The target was a DUF3601 domain-containing protein from Dysgonomonas.

Target sequence: MKYNSVTYNFDKKNGRYRFYYESEYFENGHHIQSGNLFDVYMVNSHYVVMKYISQPVYCCDTFDQLLEYIEKLTKCKAEQK

Starting antibody Fv, numbered sequentially along each chain: VH: QVQLVQSGAEVKKPGSSVKVSCKASGGSLSRYVISWVRQAPGQGLEWMGWIIPLPGFPNYAQKFQGRVIITADESSNTAYMELNSLKSEDTAVYYCAKNNFPLGSPGTPDNTIYFAIWGQGTMVTVSS VL: DIVLTQTPLSLPVSLGDQASISCRSSQSLVDFDGNTYLHWYLQKPGQSPKLLIYKASNRASGVPDRFSGSGSGTDFTLKISRVEAEDLGVYFCSQTFIFPSITFGAGTKLELK

Predicted complex (target, then binder):
């Protein structure tokens, strides 16, 4: 599986950042998929990265550290929509 | 090498509350996921919730939402589970457990929650 | 909630036997990144549970290689190649795929005939 892009926005209604991916893979043909990558909550001056509904996978102190984590994981520079 | 030591057994009346402690030795709890799981006599295991002690971010099982409060104190390296409005069916052994790797640890790919290390358990008996 | 069904509920053995324990999930436990969120624990009488296998097939530190886990999607198996006395107890599978409902199987009691 290979990530093609990562984008994000701030979900004002729920007070969280939402990160979205597009990826491709080759298994019985070429496939493109996209979806929610992470939801990121700001808690007491920290960022908690959540996968699915409530699975924590990362915690960091700055937004720059968050973007670096996502770039390291996906090899994509996340872009704000 | 990390050990989780829990507070002692408690006998409680229906309608009261209990607060169980889980202290770590041999390592910090700060960025780990610390879970609480209970086991009624002769029964299986039931997950109650977890906390990340730093930054103090809890999550609760739906069944216990509104009755359970999970907290942590970084200075004492201790997590707590408080269960309110106790009923006889809350009689159980209460365990704390932690995952294998801290969140935010560089170079570790495995952030999956699973219960790598368990405390010794705390028996809570609810009787009138 | 994701239901985990373990079979058998009781497994009588002689020492030296091969043992096989099944865990079936009501839905797939593999996410989009290929990780499998099924784990196995052993609880000996009077003790806390201990991790044996994580992510379907990875042995925890200190677990003998006579223990092996396999399976994917919804069907998982724990095998013990040669049962020893220290292996007796209750085996639980657990899934950590979807919150807030981490769930456990009902357990399989491995006991002497």
């Amino acid at each position: 599986m290979k990530y093609n892009s990562v984008t994000y926005n701030f979900d004002k209604k729920n007070g969280r950042y939402r990160f979205y991916y597009e990826s491709e893979y080759f298994e019985n043909g070429h496939h493109i998929q996209s979806g929610n990558l992470f939801d990121v909550y700001m808690v007491n001056s920290h960022y908690v990265v959540m996968k699915y509904i409530s699975q924590p996978v990362y915690c960091c102190d700055t937004f720059d550290q968050l973007l670096e984590y996502i770039e390291k994981l996906t090899k994509c520079k996340a872009e704000q929509k | 090498q990390v050990q989780l030591v829990q507070s002692g057994a408690e006998v409680k009346k229906p309608g009261s509350s209990v607060k169980v402690s889980c202290k770590a030795s041999g390592g910090s709890l700060s960025r780990y996921v610390i879970s609480w799981v209970r086991q009624a006599p002769g029964q299986g295991l039931e997950w109650m919730g977890w906390i990340i002690p730093l930054p103090g971010f809890p999550n609760y099982a739906q069944k216990f939402q509104g009755r359970v409060i999970i907290t942590a104190d970084e200075s004492s390296n201790t997590a707590y589970m408080e269960l309110n409005s106790l009923k006889s069916e809350d009689t159980a052994v209460y365990y704390c457990a932690k995952n294998n790797f801290p969140l935010g640890s560089p170079g570790t790919p495995d952030n999956t929650i699973y219960f790598a290390i368990w405390g010794q358990g705390t028996m809570v008996t609810v009787s009138s | 909630d994701i239901v985990l069904t373990q079979t058998p509920l009781s497994l009588p053995v002689s020492l030296g036997d091969q043992a096989s324990i099944s865990c079936r999930s009501s839905q797939s436990l593999v996410d989009f990144d290929g990780n499998t969120y099924l784990h196995w624990y052993l609880q000996k009488p009077g003790q806390s549970p201990k991790l044996l296998i994580y992510k379907a097939s990875n042995r925890a530190s200190g677990v003998p290689d006579r223990f092996s886990g396999s399976g994917s999607g919804t069907d998982f198996t724990l095998k013990i190649s040669r049962v020893e006395a220290e292996d007796l107890g209750v085996y639980f599978c657990s899934q950590t795929f979807i919150f807030p409902s981490i769930t456990f199987g009902a357990g399989t009691k491995l006991e002497l005939k």

All structures and binding effects here were predicted, not measured.

The first candidate, VL F97W vs. the starting sequence: equivalent in predicted binding. Both rings at this CDR-L3 position rested against target Y52, and the larger one found no new partner. The start remained the parent sequence.

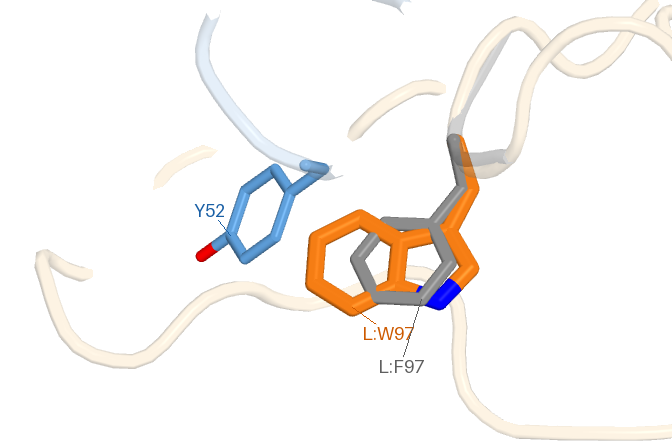
VL F97W beside target Y52, with the old side chain gray, the new one orange and target residues blue. Dashes in these pictures mark polar contacts in a single prediction; a bond that most other predictions lack is treated as absent in the text.

Introducing VL D31N gave a large decline in predicted binding. In CDR-L1, D31 had formed a salt bridge with target K51 and leaned on target Y52. Asparagine is similar in size but neutral, so the lost charge was the likely cause, although the candidate could not be placed reliably.

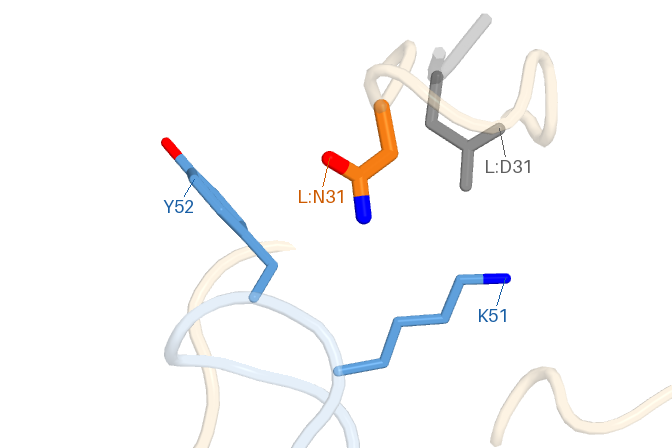
VL D31N with target K51 and Y52.

VL D33N was expected to lower affinity for the target. This nearby aspartate had also paired with target K51. The new binding geometry was uncertain, but both amide swaps suggested that the lysine favored negative partners.

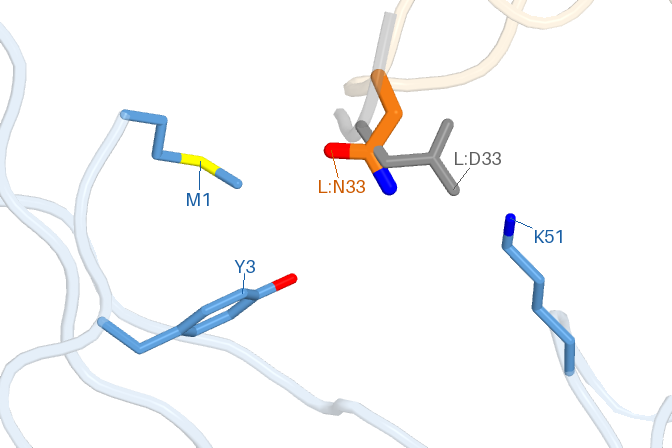
VL D33N with target M1, Y3 and K51.

Built from the same parent sequence, the VL Y37E candidate was the weaker binder in the prediction. The CDR-L1 tyrosine had lain against target Q55, offering a broad face that glutamate probably could not replace. No dependable complex emerged to check that.

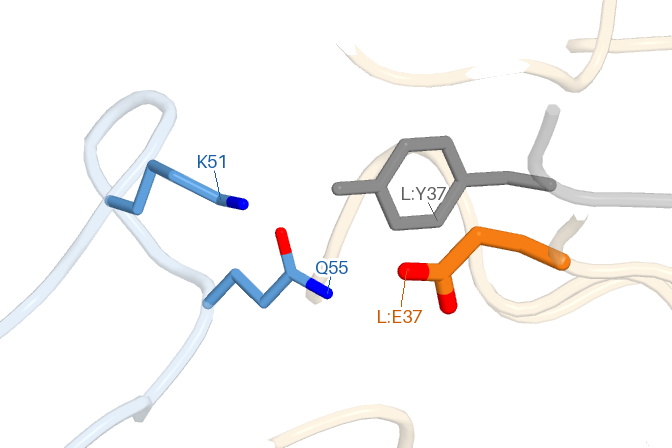
VL Y37E with target K51 and Q55.

With VH P58K, the modelled antibody gripped the target better. Neither residue at this CDR-H2 position made lasting target contact. Elsewhere, VH L103 gained a backbone-to-backbone hydrogen bond with target C59, and VH I113 gained packing and a backbone hydrogen bond with target Q55. Removing proline's constraint may have let the loops settle differently. This became the parent sequence.

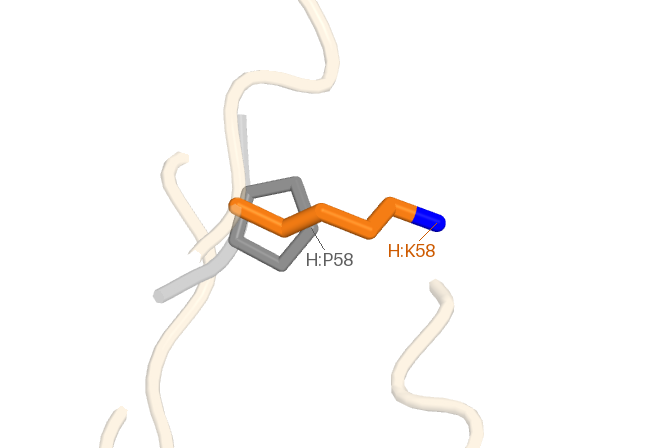
VH P58K, with no target residue close enough to draw.

So, VH W50D versus the new parent sequence: the candidate was predicted to bind more weakly. The CDR-H2 tryptophan had covered target M50 and P56, a nonpolar patch ill suited to a small, charged side chain. Aspartate lost those contacts, and the recent VH I113 contacts with target Q55 went too. Gains by VL around target K51 and Y52 evidently did not compensate.

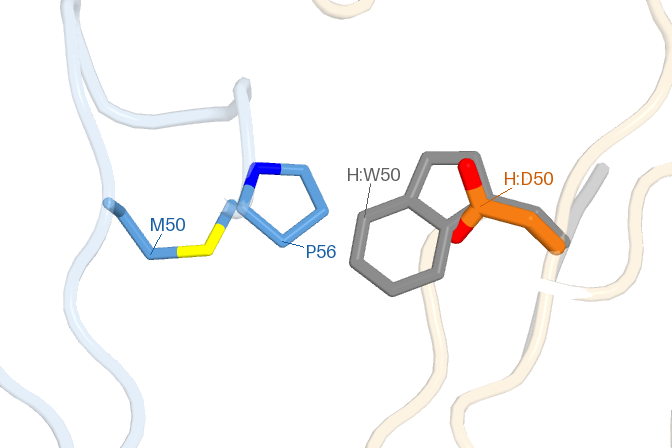
VH W50D with target M50 and P56.

VH L103F plus VL F32L vs. the parent sequence: far weaker, as computed. The CDR-H3 leucine had lain along target P56, V57 and Y58, while the CDR-L1 phenylalanine touched target Y21 and L37 in that model. Crowding by the new ring or loss of the old one could have been responsible, but an unresolved binding mode left both possibilities open.

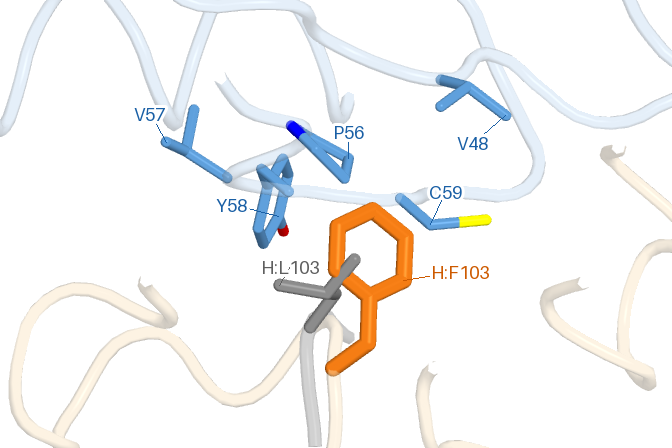
VH L103F with target V48 and P56 through C59.

Introducing VH N99D together with VL F97W brought a large improvement in predicted binding. VH position 99, in CDR-H3, had no persistent target contact before or after. VL W97 kept the backbone hydrogen bond to target S54 that F97 made in the parent sequence, added one to target Q55 and packed against target Y52. VH I52 and L103 gained contact with target C59, and VH P106 with target Y69, though a few other contacts dropped away.

Since VL F97W had been neutral in the starting sequence and VH N99D was never tried alone, neither swap could take sole credit. Both were carried into the parent sequence.

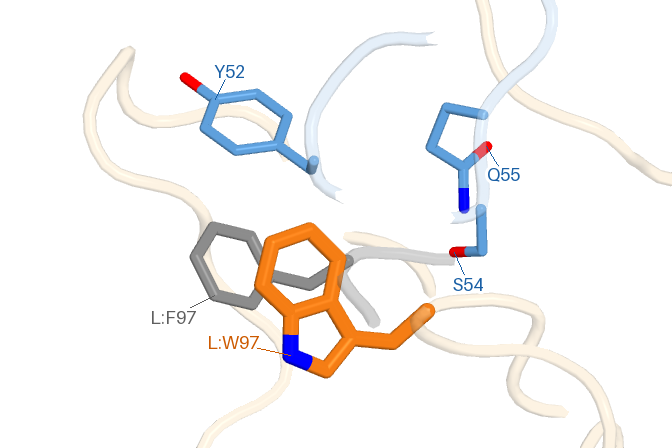
VL F97W with target Y52, S54 and Q55.

VH P106N with VL F32W was expected to lower affinity sharply. The CDR-H3 proline had nestled against target Y58 and Y69, whereas asparagine only grazed target K72, and VH G107 lost its backbone hydrogen bond to target Y69. The tryptophan traded target Y52 for target M1, Y3, L37 and K51. Touching more residues was no guarantee of improvement, though the two swaps' effects could not be separated.

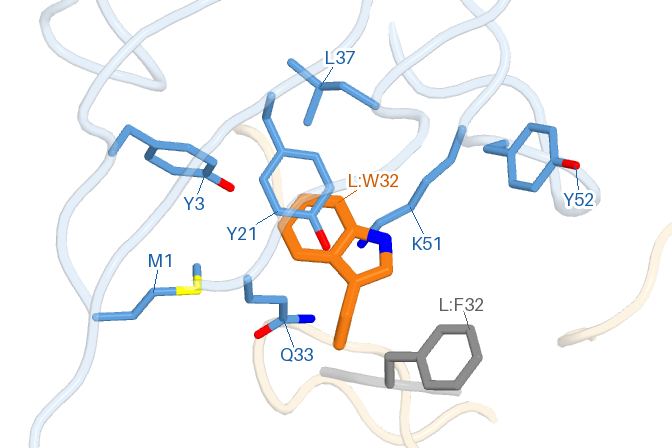
VL F32W with target M1, Y3, Y21, Q33, L37, K51 and Y52.

The candidate carrying VH L54V and P109E came out as a much weaker predicted binder. In CDR-H2, the shorter valine nearly lost leucine's contact with target H46. In CDR-H3, proline had fitted among target F38, K51, V57 and L73, while glutamate lay against target Y69 and L73. A charge plausibly suited this largely hydrophobic site poorly. Hydrogen bonds to target C59 also vanished, despite a new salt bridge from VH D110 to target K51.

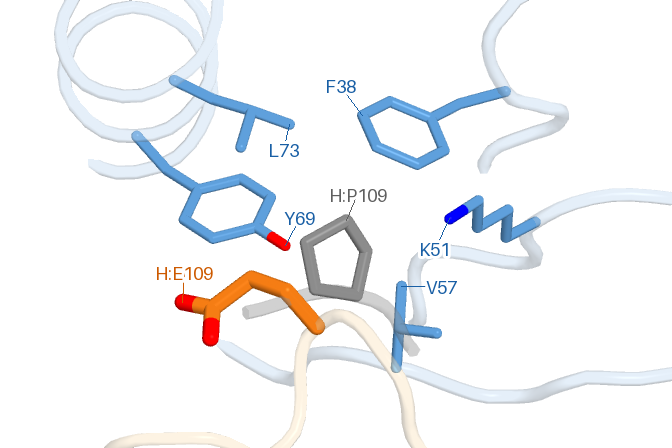
VH P109E with target F38, K51, V57, Y69 and L73.

With VH F101H and I113L, both in CDR-H3, the model gripped the target worse. The more polar histidine gave up phenylalanine's contact with target V57. Leucine made a backbone hydrogen bond to target Q55 in place of isoleucine's packing on target P56. VH P109 also lost target F38 and V57, so reduced nonpolar coverage may have been the combined cost.

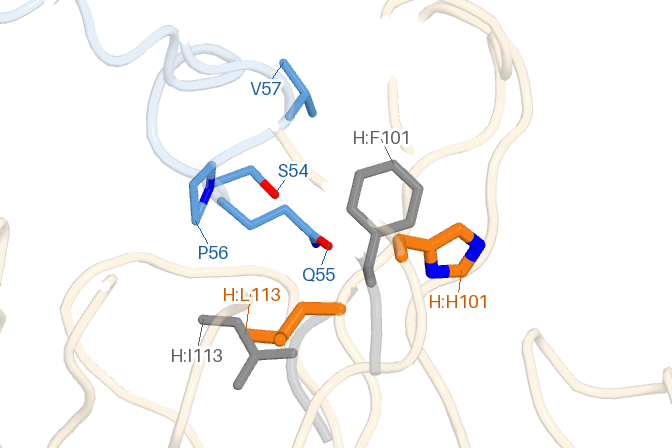
VH I113L and F101H with target S54, Q55, P56 and V57.

So, VL W97L versus the parent sequence: predicted binding was far weaker. Leucine retained the backbone hydrogen bond to target S54 but lost the one to target Q55, along with the packing on target Y52. CDR-H3 contacts with target F38 and Y69 disappeared as well. Given the earlier tie between phenylalanine and tryptophan, an aromatic ring seemed to be what mattered.

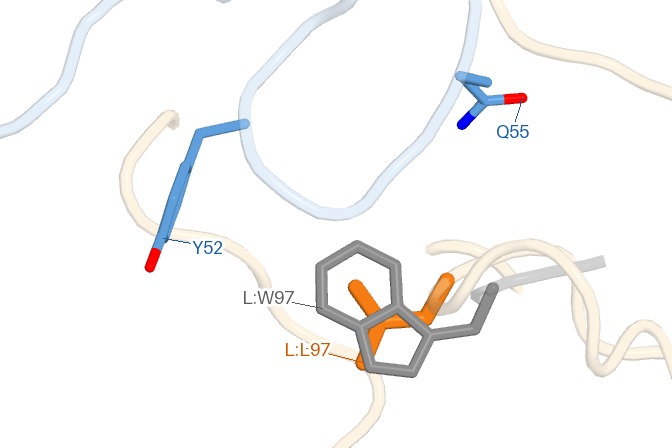
VL W97L with target Y52 and Q55.

VH L54V plus G104Q vs. the parent sequence: weaker by prediction. Valine again only brushed target H46, and glutamine in CDR-H3 stayed as marginal to target Y58 and C59 as glycine had been. VH R31, I52 and L103 all lost contacts with target C59. Both candidates containing L54V had declined, but it was never isolated.

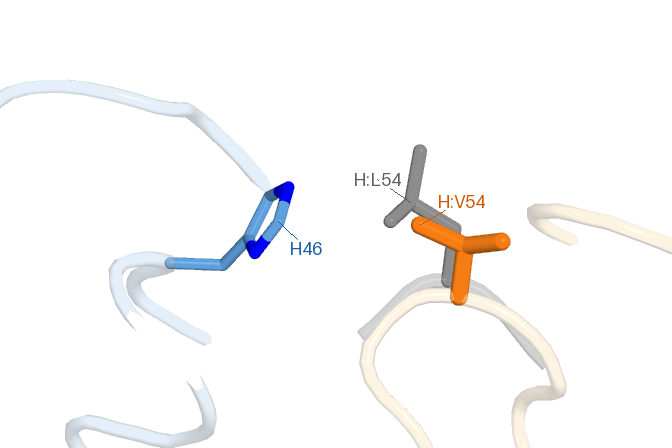
VH L54V with target H46.

Introducing VH P106S produced a steep drop in computed binding. Serine kept neither of proline's contacts with target Y58 and Y69, and the neighboring VH G107 hydrogen bond to target Y69 broke, as it had with asparagine. Proline probably provided both a nonpolar face for the tyrosines and a rigid turn that positioned the backbone.

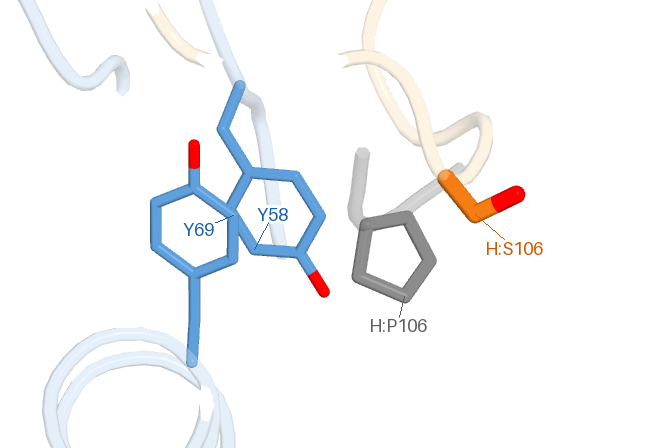
VH P106S with target Y58 and Y69.

VH S105K was expected to leave affinity intact. Serine and lysine alike only skimmed target Y58, suggesting that this CDR-H3 position had room for a long, charged side chain but little use for it. The parent sequence stayed unchanged.

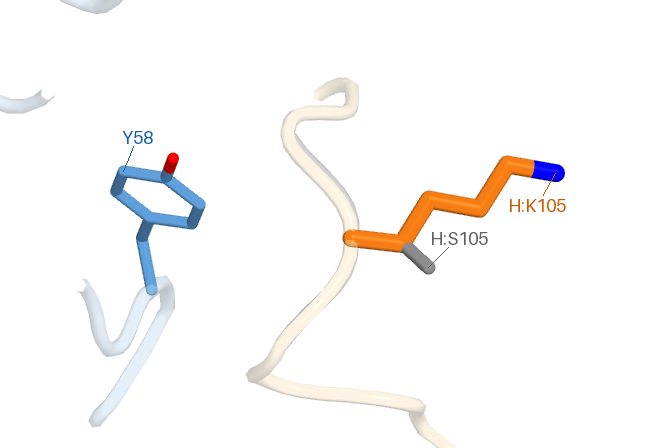
VH S105K with target Y58.

The candidate built with VH L103N and VL F32M was by far the weaker binder in the model. Asparagine lost leucine's packing on target P56, V57 and C59 and its backbone pairing with target C59, while methionine hardly reached the target Y52 that phenylalanine had contacted. A polar amide probably suited that strand poorly, but these two positions were only ever changed alongside another swap.

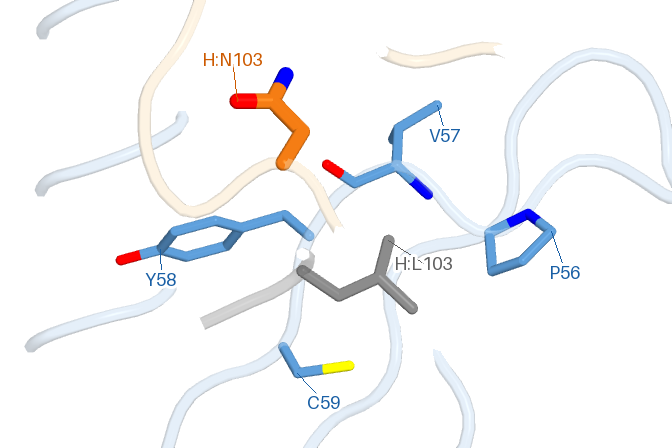
VH L103N with target P56, V57, Y58 and C59.

With VH F57T, the predicted grip on the target was much worse. The CDR-H2 phenylalanine had spanned target Y41, V43, V48 and M50, a hydrophobic sheet surface that small, polar threonine presumably could not cover. The resulting complex was too uncertain to interpret.

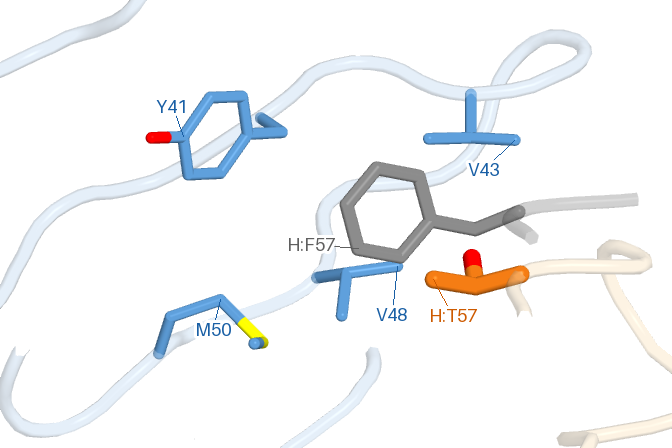
VH F57T with target Y41, V43, V48 and M50.

So, VH R31L versus the parent sequence: the candidate was computed to bind far more weakly. The CDR-H1 arginine had formed a salt bridge with target D61 and a hydrogen bond to the backbone of target C59. Leucine's side chain can do neither, which likely explained the decline, though no trustworthy placement was found.

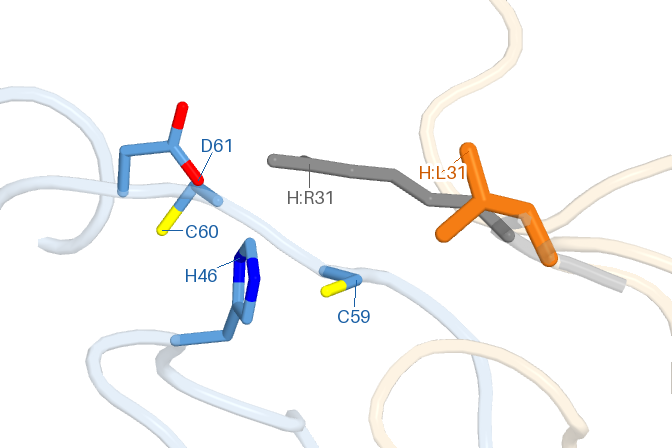
VH R31L with target H46, C59, C60 and D61.

The best design carried VH P58K, VH N99D and VL F97W. It was predicted to bind far better than the start, with a confidently modelled interface.

Final sequence: VH: QVQLVQSGAEVKKPGSSVKVSCKASGGSLSRYVISWVRQAPGQGLEWMGWIIPLPGFKNYAQKFQGRVIITADESSNTAYMELNSLKSEDTAVYYCAKDNFPLGSPGTPDNTIYFAIWGQGTMVTVSS VL: DIVLTQTPLSLPVSLGDQASISCRSSQSLVDFDGNTYLHWYLQKPGQSPKLLIYKASNRASGVPDRFSGSGSGTDFTLKISRVEAEDLGVYFCSQTWIFPSITFGAGTKLELK

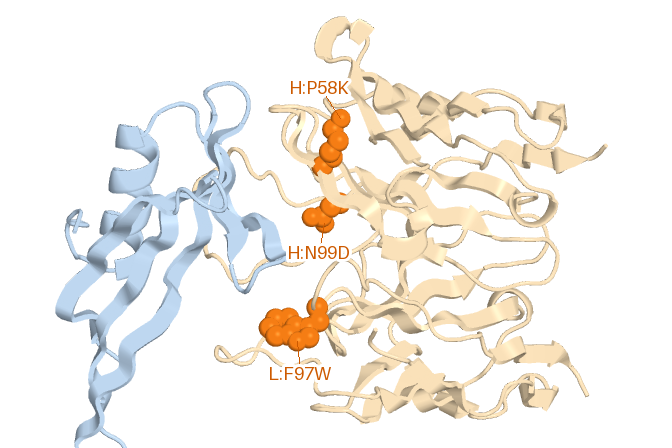
The whole final complex, with the target pale blue, the antibody pale orange and side chains that differ from the start as orange spheres.

Overall, the predictions favored large aromatics at VH 50 and 57 over the hydrophobic surface around target V43, V48, M50 and P56, an aromatic at VL 97 against target Y52, and tyrosine at VL 37 beside target Q55. They favored proline at VH 106 against target Y58 and Y69. Paired swaps also supported, less directly, keeping VH L54, F101, L103, P109 and I113 and VL F32.

The preferred charges were arginine at VH 31 for target D61 and aspartates at VL 31 and 33 near target K51, although only VL D33 held that salt bridge in the final model. The swaps to avoid were those that removed these charges or put small or polar side chains on the hydrophobic contacts. Both improvements included a swap outside direct contact, at VH 58 or 99, so the predictions favored keeping the anchors while exploring the loop positions around them.